# Fitting a small helical binder to TatA

This site on the preprotein translocase subunit TatA, from Pseudomonadota, poses a problem of mixed chemistry. Aromatic and aliphatic side chains lie close to acidic ones, across helices, strands and loops. A binder has to cover the greasy parts without leaving polar groups stranded away from water.

Target sequence: MHESSSIGSNVHNALENYLQDKEWEIVNDGSYISKNSILILKTFLNNLVNDIDEVWGLESGLILDGLYAGTADCIGVYNGKESLIDFKTAKKVKPKEWIEDYFLQCAAYANAHNVMYDTKIEQIVILMVDRNQEYKKFIVNNREFDHYTNKWKQRLIKFHNEVFK

Starting binder, 72 residues: MSENKKKLLKHIDKIKDSLRKRQKIYKKRLEEGENSKFSKALESLVLSEEELEKRLKKFEDIVLDIYDEYNK

Predicted complex (target, then binder):
Amino acid sequence: MHESSSIGSNVHNALENYLQDKEWEIVNDGSYISKNSILILKTFLNNLVNDIDEVWGLESGLILDGLYAGTADCIGVYNGKESLIDFKTAKKVKPKEWIEDYFLQCAAYANAHNVMYDTKIEQIVILMVDRNQEYKKFIVNNREFDHYTNKWKQRLIKFHNEVFK
Amino acid sequence: MSENKKKLLKHIDKIKDSLRKRQKIYKKRLEEGENSKFSKALESLVLSEEELEKRLKKFEDIVLDIYDEYNK
């Protein structure tokens, strides 16, 4: 329980530092937490971050705080497209269907960001590594992104506590 | 005003606060003097306080217009 939270925090902090060209290596103090954090971080670095072309902002505290669970860790350009990029650690990689509510939240934020900053964020990227160092990349763009935008608009129309809790 | 609209306005306020926090992130990154080829793109993401509040109001109006159109 606390071990999983600590591993996630270690990995997120290290990835933020890595993308900023700051000291990012996690010290192996012999603990289960440090050893697993190092393995998961290396899985991200070796397999998942290569297509991040530009980084505009990296810190948590995005629109999703206080509205939805979870945060977007990175906004920038991924494989040539303006993107909302999120790093997830998990016990086990999940099928795409299990995180669809998160895609809805990300589309809502992307649309708000686009209004505010004249950006064209139309891609959501979730980079996930699990405790066995298996990884999965989830990409939502094009018509699928439009689908989630339309679902967000429908929830605004029907507004009630369950929709925006 | 209706209870649902009051709740929507509170929801909008939370979104606006998050967007203000994002502005601080962009300003901080620009001020750190990164020698990145992307500094020009980042400059367009940093808004004056006046422009930020104008755009937050624009976002609010868009959301309220969607709500009001379908809840007449």

All structures and outcomes here are computed by structure prediction, not measured. Each mutant is made from the best design so far and ranked against it. Substituted residues are always the binder's, and the partners they touch are the target's.

## Helix 1 and the surface around the target's Tyr109

The first mutant combines L19K, Y26L and E32D. Leu19 nestles among Tyr109, Ala112, His113 and Met116, Tyr26 lies against Trp56 and Tyr117 and hydrogen-bonds to His113, and Glu32 grazes Gln20. It ranks far lower, with no reliable placement on the target. A charge in a greasy hollow and a lost ring are both plausible causes.

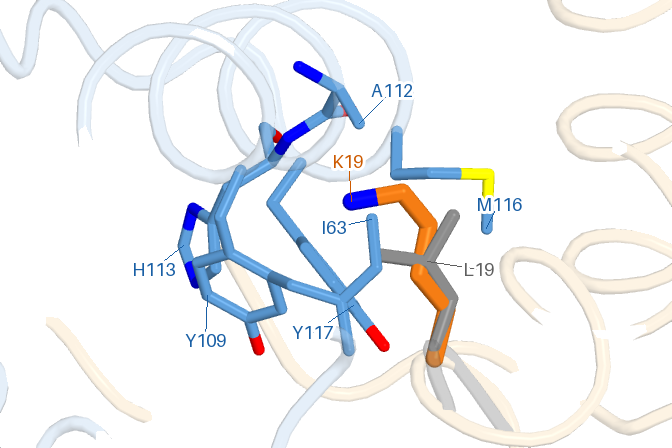
L19K overlaid on the earlier pose near Tyr109 and Met116, with the old side chain gray, the new one orange and target residues blue. Here and below, any dashes link polar atoms that lie close in one sampled model; the discussion ignores those that don't recur across predictions.

Next come S18K, L47V and I66T, where the old residues touch Ile63, Tyr117 and Ile157, respectively. This mutant ranks lower. Its pose is too uncertain to show which substitution matters.

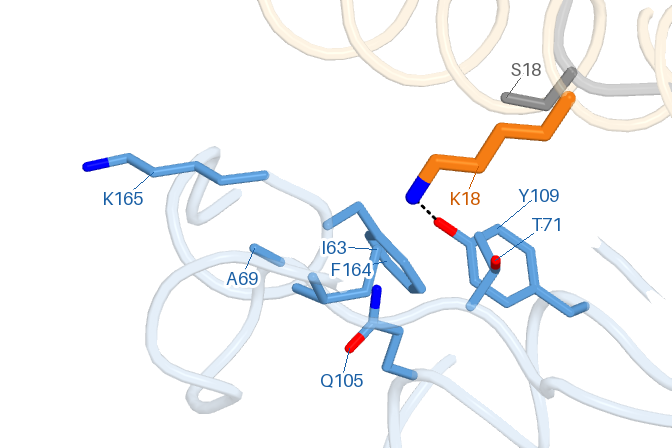
S18K with the target's Ile63, Gln105 and Tyr109.

S18T, L45I and R55Y alter Ser18 beside Ile63, Leu45 against Trp56 and Tyr117, and Arg55, which hydrogen-bonds to the Met116 backbone and forms a salt bridge with Asp118. The result ranks far lower. No dependable pose emerges, though tyrosine cannot supply arginine's charge, which may contribute.

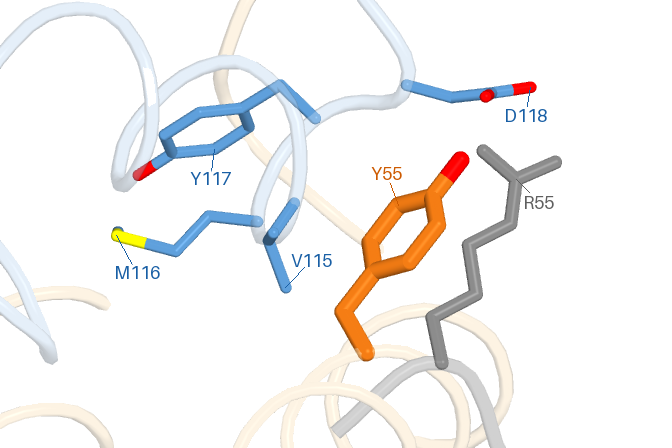
R55Y with the target's Met116 and Asp118.

R22H alone replaces an arginine that touches Ile75 and hydrogen-bonds to Tyr109. It ranks lower. Histidine keeps both interactions, so local contacts explain little, although the binder's Asn71 loses its bond to the Ile157 backbone.

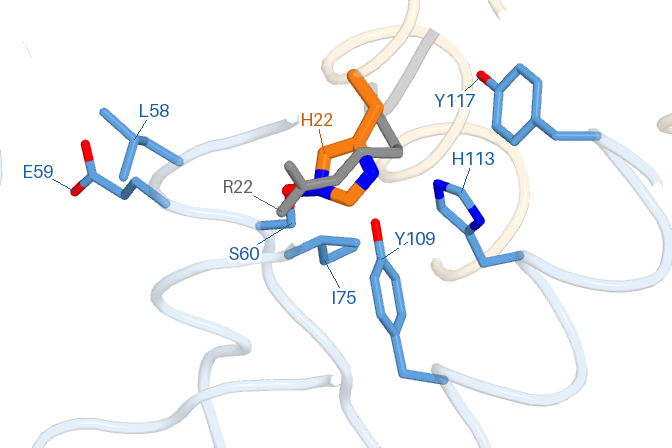
R22H with the target's Ile75 and Tyr109.

## The aromatic patches and the groove between them

H11Y, F38W and F59W each enlarge a ring. His11 meets Phe159 and Phe164, Phe38 meets Glu54, and Phe59 rests on Ala112, Val115 and Trp152. The mutant ranks higher, and all three are carried forward. Tyr11 keeps both phenylalanines and hydrogen-bonds to Trp152, Trp38 extends to Val55 and Trp56, and Trp59 keeps Ala112 and Val115. Broader coverage probably helps, but no single ring can take the credit.

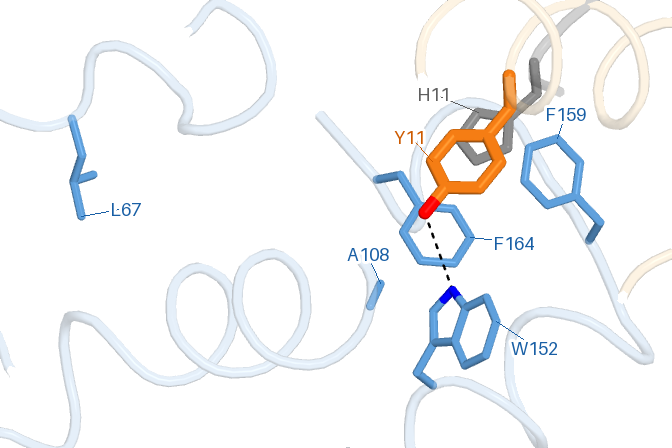
H11Y with the target's Trp152, Phe159 and Phe164.

Y11E, L19Y and A41P change that new tyrosine, the leucine against Tyr109 and Met116, and an alanine on Trp56. The ranking falls far lower. The binder shifts: Glu11 trades its aromatic partners for Leu67, Tyr19 keeps only Met116, and Pro41 stays on Trp56. An acid seems ill suited to the aromatic patch, and tyrosine may crowd leucine's hollow.

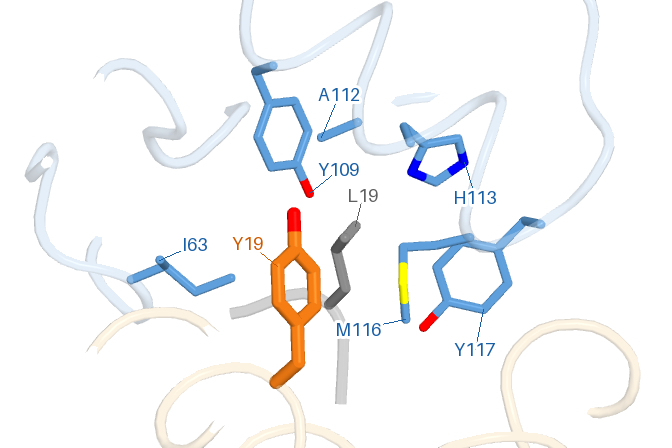
L19Y with the target's Tyr109, Ala112 and Met116.

Y11S, S18I and I66Y replace Tyr11 in its aromatic patch, Ser18 at the edge of Tyr109, and Ile66 against Lys153 and Leu156. Together they rank far lower. Ile18 reaches Leu62, Leu64 and Tyr109, and Tyr66 meets Lys153 and Ile157, but Ser11 only skims Leu156. The missing ring may outweigh the added bulk elsewhere.

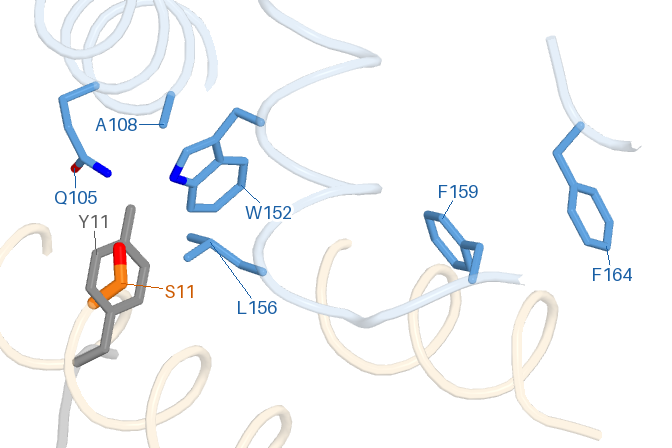
Y11S with the target's Trp152, Leu156, Phe159 and Phe164.

L8E, S18K and R55Y affect Leu8 on Leu156 and Phe159, Ser18 near Tyr109, and Arg55 at Met116 and Asp118. This combination ranks far lower and cannot be placed with confidence. Putting a charge against nonpolar partners at position 8 is one likely cost.

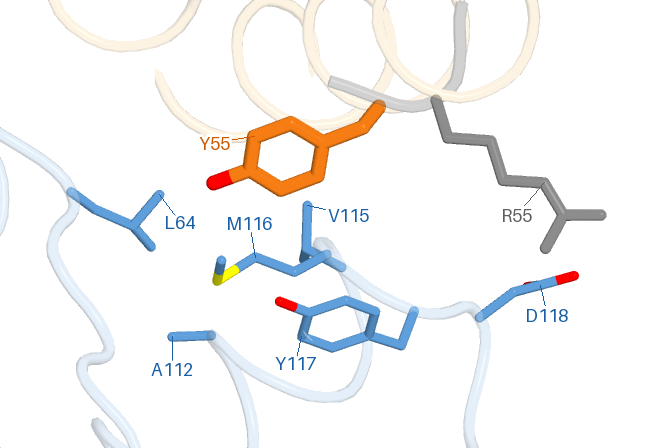
R55Y with the target's Val115, Met116 and Asp118.

## Binder position 22 and the target's strands

Arg22 now touches Ile75 and forms a salt bridge with Asp73. The single substitution R22Q ranks far lower. Gln22 contacts Ser60 instead, the pose moves, and the binder's Leu19 leaves Tyr109. Arginine's combination of reach and positive charge apparently helps seat the helix.

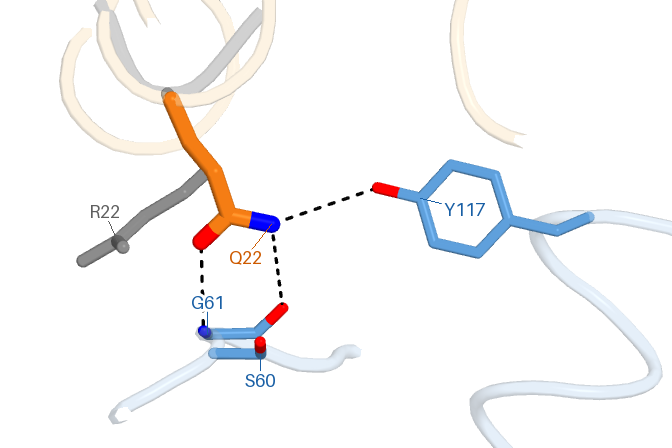
R22Q near the target's Ser60, Gly61 and Tyr117, with the old binder overlaid on the new pose.

L8F, I15Q and R22Y alter Leu8 on Leu156 and Phe159, Ile15 just within reach of Ala112, and the same arginine. The mutant ranks far lower, with no trustworthy pose. Losing Arg22 could be enough, though the other substitutions may contribute.

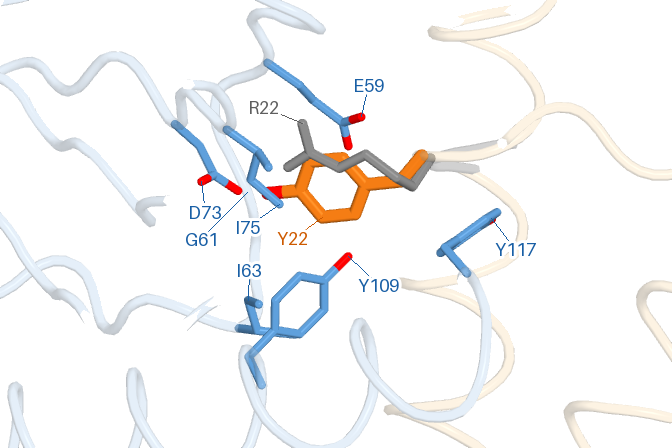
R22Y overlaid on the earlier pose, with the target's Asp73, Ile75 and Tyr109.

R29N, L45E and I66L change residues that touch Gln20, the Trp56 and Tyr117 rings, and Lys153 and Leu156, respectively. Here the design ranks far lower. Its placement is uncertain, but a carboxylate between aromatic rings at position 45 is a reasonable suspect.

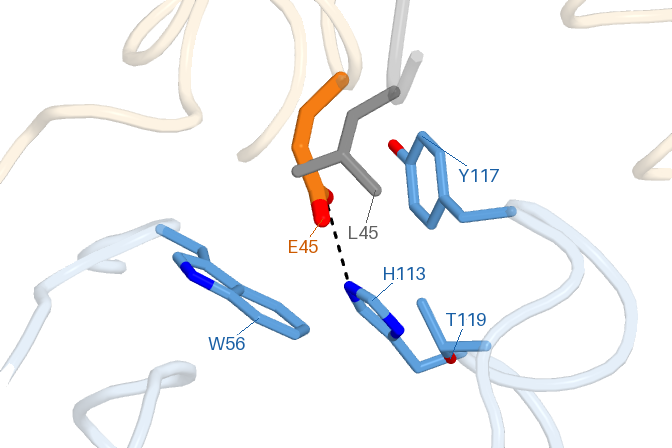
L45E with the target's Trp56 and Tyr117.

R22Y, R29W and Y67W replace Arg22 at Asp73 and Ile75, Arg29 at Gln20, and Tyr67, which brushes Leu156, Ile157 and Phe159. They rank far lower. Tyr22 touches Gly57, Glu59, Thr71 and Ile75 and bonds to the Ala72 backbone, Trp29 spreads from Val55 to Leu58, and Trp67 finds no stable partner. The extra contact may not make up for losing arginine at position 22.

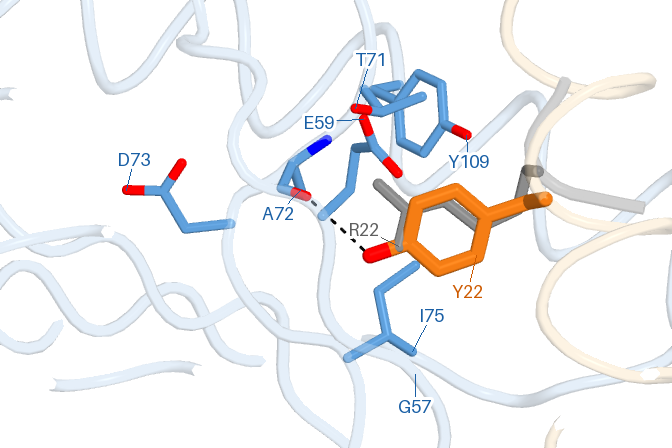
R22Y with the target's Glu59, Ala72, Asp73 and Ile75.

## The binder's loop and helix 1

E34K reverses the charge of a loop residue with no lasting target contact. It ranks higher and joins the best design so far. Lys34 has no steady partner either, so direct contacts do not explain the gain. Elsewhere, the binder's Ser18 settles against Tyr109, while its Tyr11 leaves Phe159. A longer-range attraction to the target's acidic residues is one possibility.

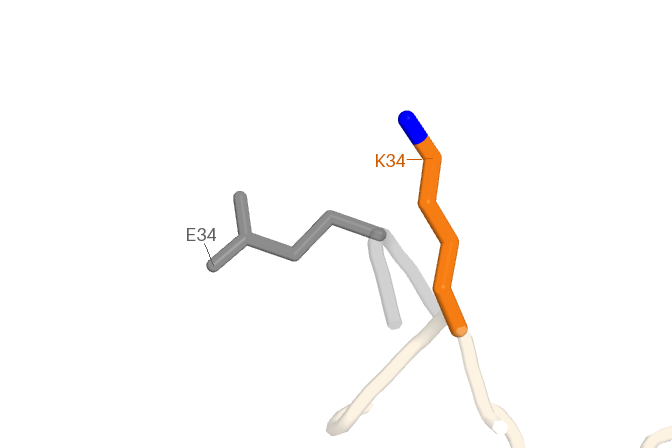
E34K with the old binder overlaid on the new pose and no target residue close enough to draw.

L19K now appears alone, replacing the leucine against Tyr109 and Met116. It ranks far lower. Lysine keeps those partners and the backbone bond to Tyr117, and adds Ala112, but the binder's Ser18 loses Tyr109 and its Arg22 loses Ile75. Lysine's carbon chain can imitate leucine, yet its charged tip is probably costly in this largely nonpolar hollow.

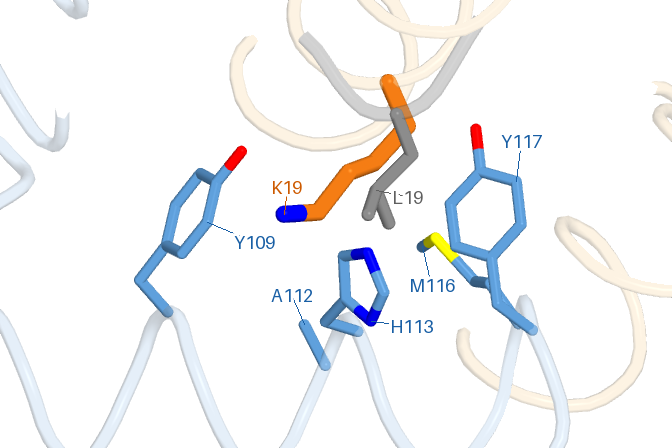
L19K with the target's Tyr109, Ala112, Met116 and Tyr117.

L8K, K14A and I25K change Leu8 on Phe159, Lys14 at the fringe of Leu64, and Ile25 on Gly57 and Glu59. This mutant ranks far lower. Lys8 moves to Phe164, Ala14 touches Leu64, and Lys25 keeps only Glu59. Exchanging hydrophobic side chains for charges probably weakens the packing.

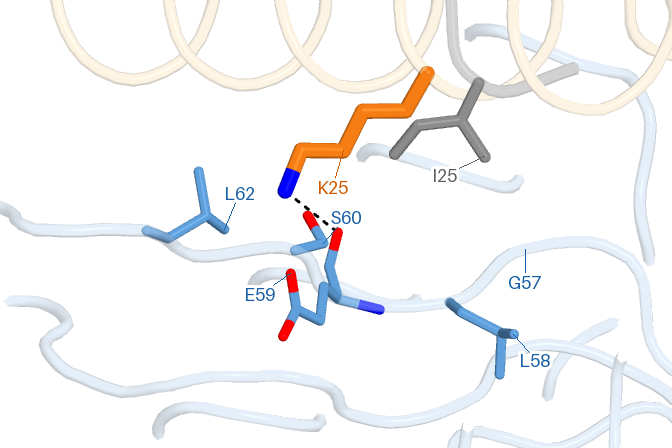
I25K with the target's Gly57, Glu59 and Leu62.

## Helix 3 and its neighbors on helix 1

Y67R replaces a tyrosine in slight contact with Leu156. It ranks lower. Arg67 reaches His160 and Phe164 and hydrogen-bonds to Asn161, so the new contacts do not account for the drop. The ring may help support the binder's own fold.

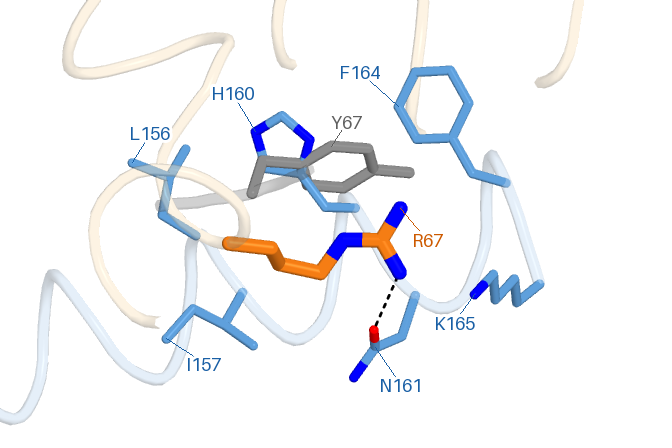
Y67R with the target's Leu156, His160, Asn161 and Phe164.

D13N, L52S and I66T alter Asp13, which has no steady partner, Leu52 on Met116, and Ile66 on Lys153, Leu156 and Ile157. The mutant ranks higher, and all three are kept. Asn13 stays free, Ser52 only brushes Met116, and Thr66 retains Leu156. The binder's Ile15 gains Tyr109 and its Leu19 gains Ala112 and His113, though its Arg55 loses the Asp118 salt bridge. Smaller side chains may let helix 1 settle better, but I66T also appears in an earlier, lower-ranking mutant, and none of the three is tested alone.

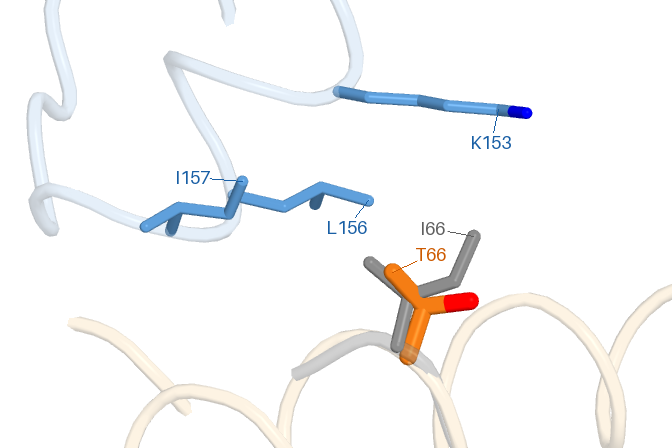
I66T with the target's Lys153, Leu156 and Ile157.

Ser18 now hydrogen-bonds to Tyr109 and the Leu62 backbone. Replacing it through S18M ranks lower. Methionine touches Leu62, Ile63 and Tyr109 but makes neither bond, and the binder's Ile15 loses Tyr109. This spot seems to suit a small hydroxyl-bearing side chain.

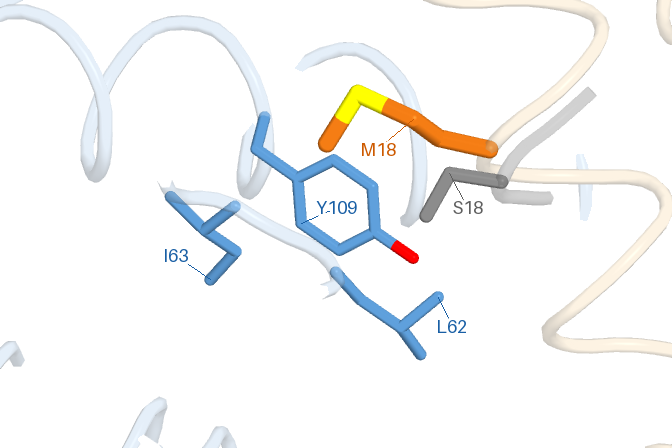
S18M with the target's Leu62, Ile63 and Tyr109.

N4I, R22E and I25L replace Asn4, bonded to the Phe159 backbone, Arg22, bonded to Tyr109 and touching Leu62, Ile75 and Tyr117, and Ile25 on Gly57, Glu59 and Leu62. The combination ranks lower. Ile4 touches Phe159 and His160 without the bond, Glu22 meets only Ser60 and Tyr117, and Leu25 makes just glancing contacts. Lost hydrogen bonds and looser packing probably share the blame.

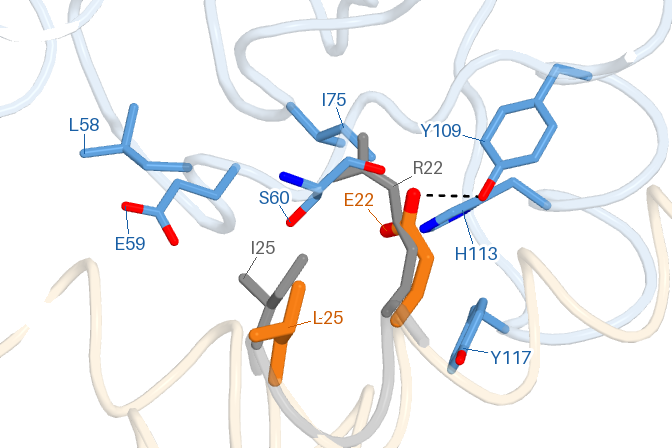
R22E and I25L with the target's Glu59, Ser60, Ile75 and Tyr109.

## What this target wants from a binder

The best design overall carries H11Y, D13N, E34K, F38W, L52S, F59W and I66T. It ranks far higher than the start and has a confidently predicted interface.

Its sequence: MSENKKKLLKYINKIKDSLRKRQKIYKKRLEEGKNSKWSKALESLVLSEEESEKRLKKWEDIVLDTYDEYNK

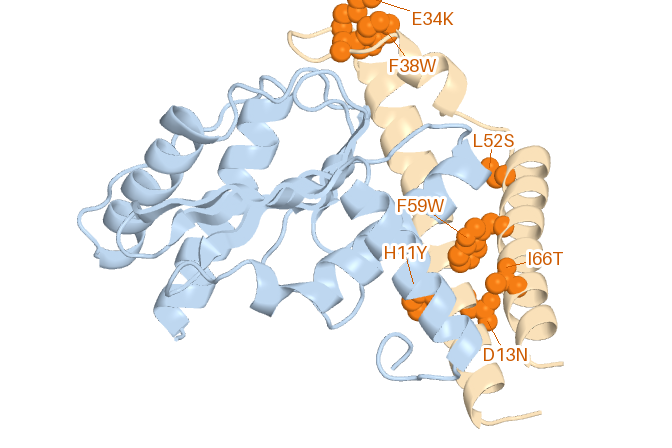
The whole complex, with the target pale blue, the binder pale orange and side chains that differ from the start as orange spheres.

The predictions favor a binder anchored by helix 1. Single substitutions give the clearest evidence: leucine at 19 for the hollow around the target's Tyr109 and Met116, arginine at 22 to reach Ile75 and nearby polar groups, and serine at 18 for hydrogen bonds. They also favor lysine over glutamate at 34 and tyrosine over arginine at 67, for reasons the contacts leave open.

Less direct evidence supports tyrosine at 11 against the target's Trp152 and Phe164, tyrosine at 26 and leucine at 45 against Trp56 and Tyr117, leucine at 8 against Leu156, and tryptophan at 59 against Ala112 and Val115.

The predictions disfavor charge at the greasy positions 8, 19 and 45, bulk at 18, and every replacement tried for the binder's Arg22. Touching more of the target does not by itself improve predicted binding.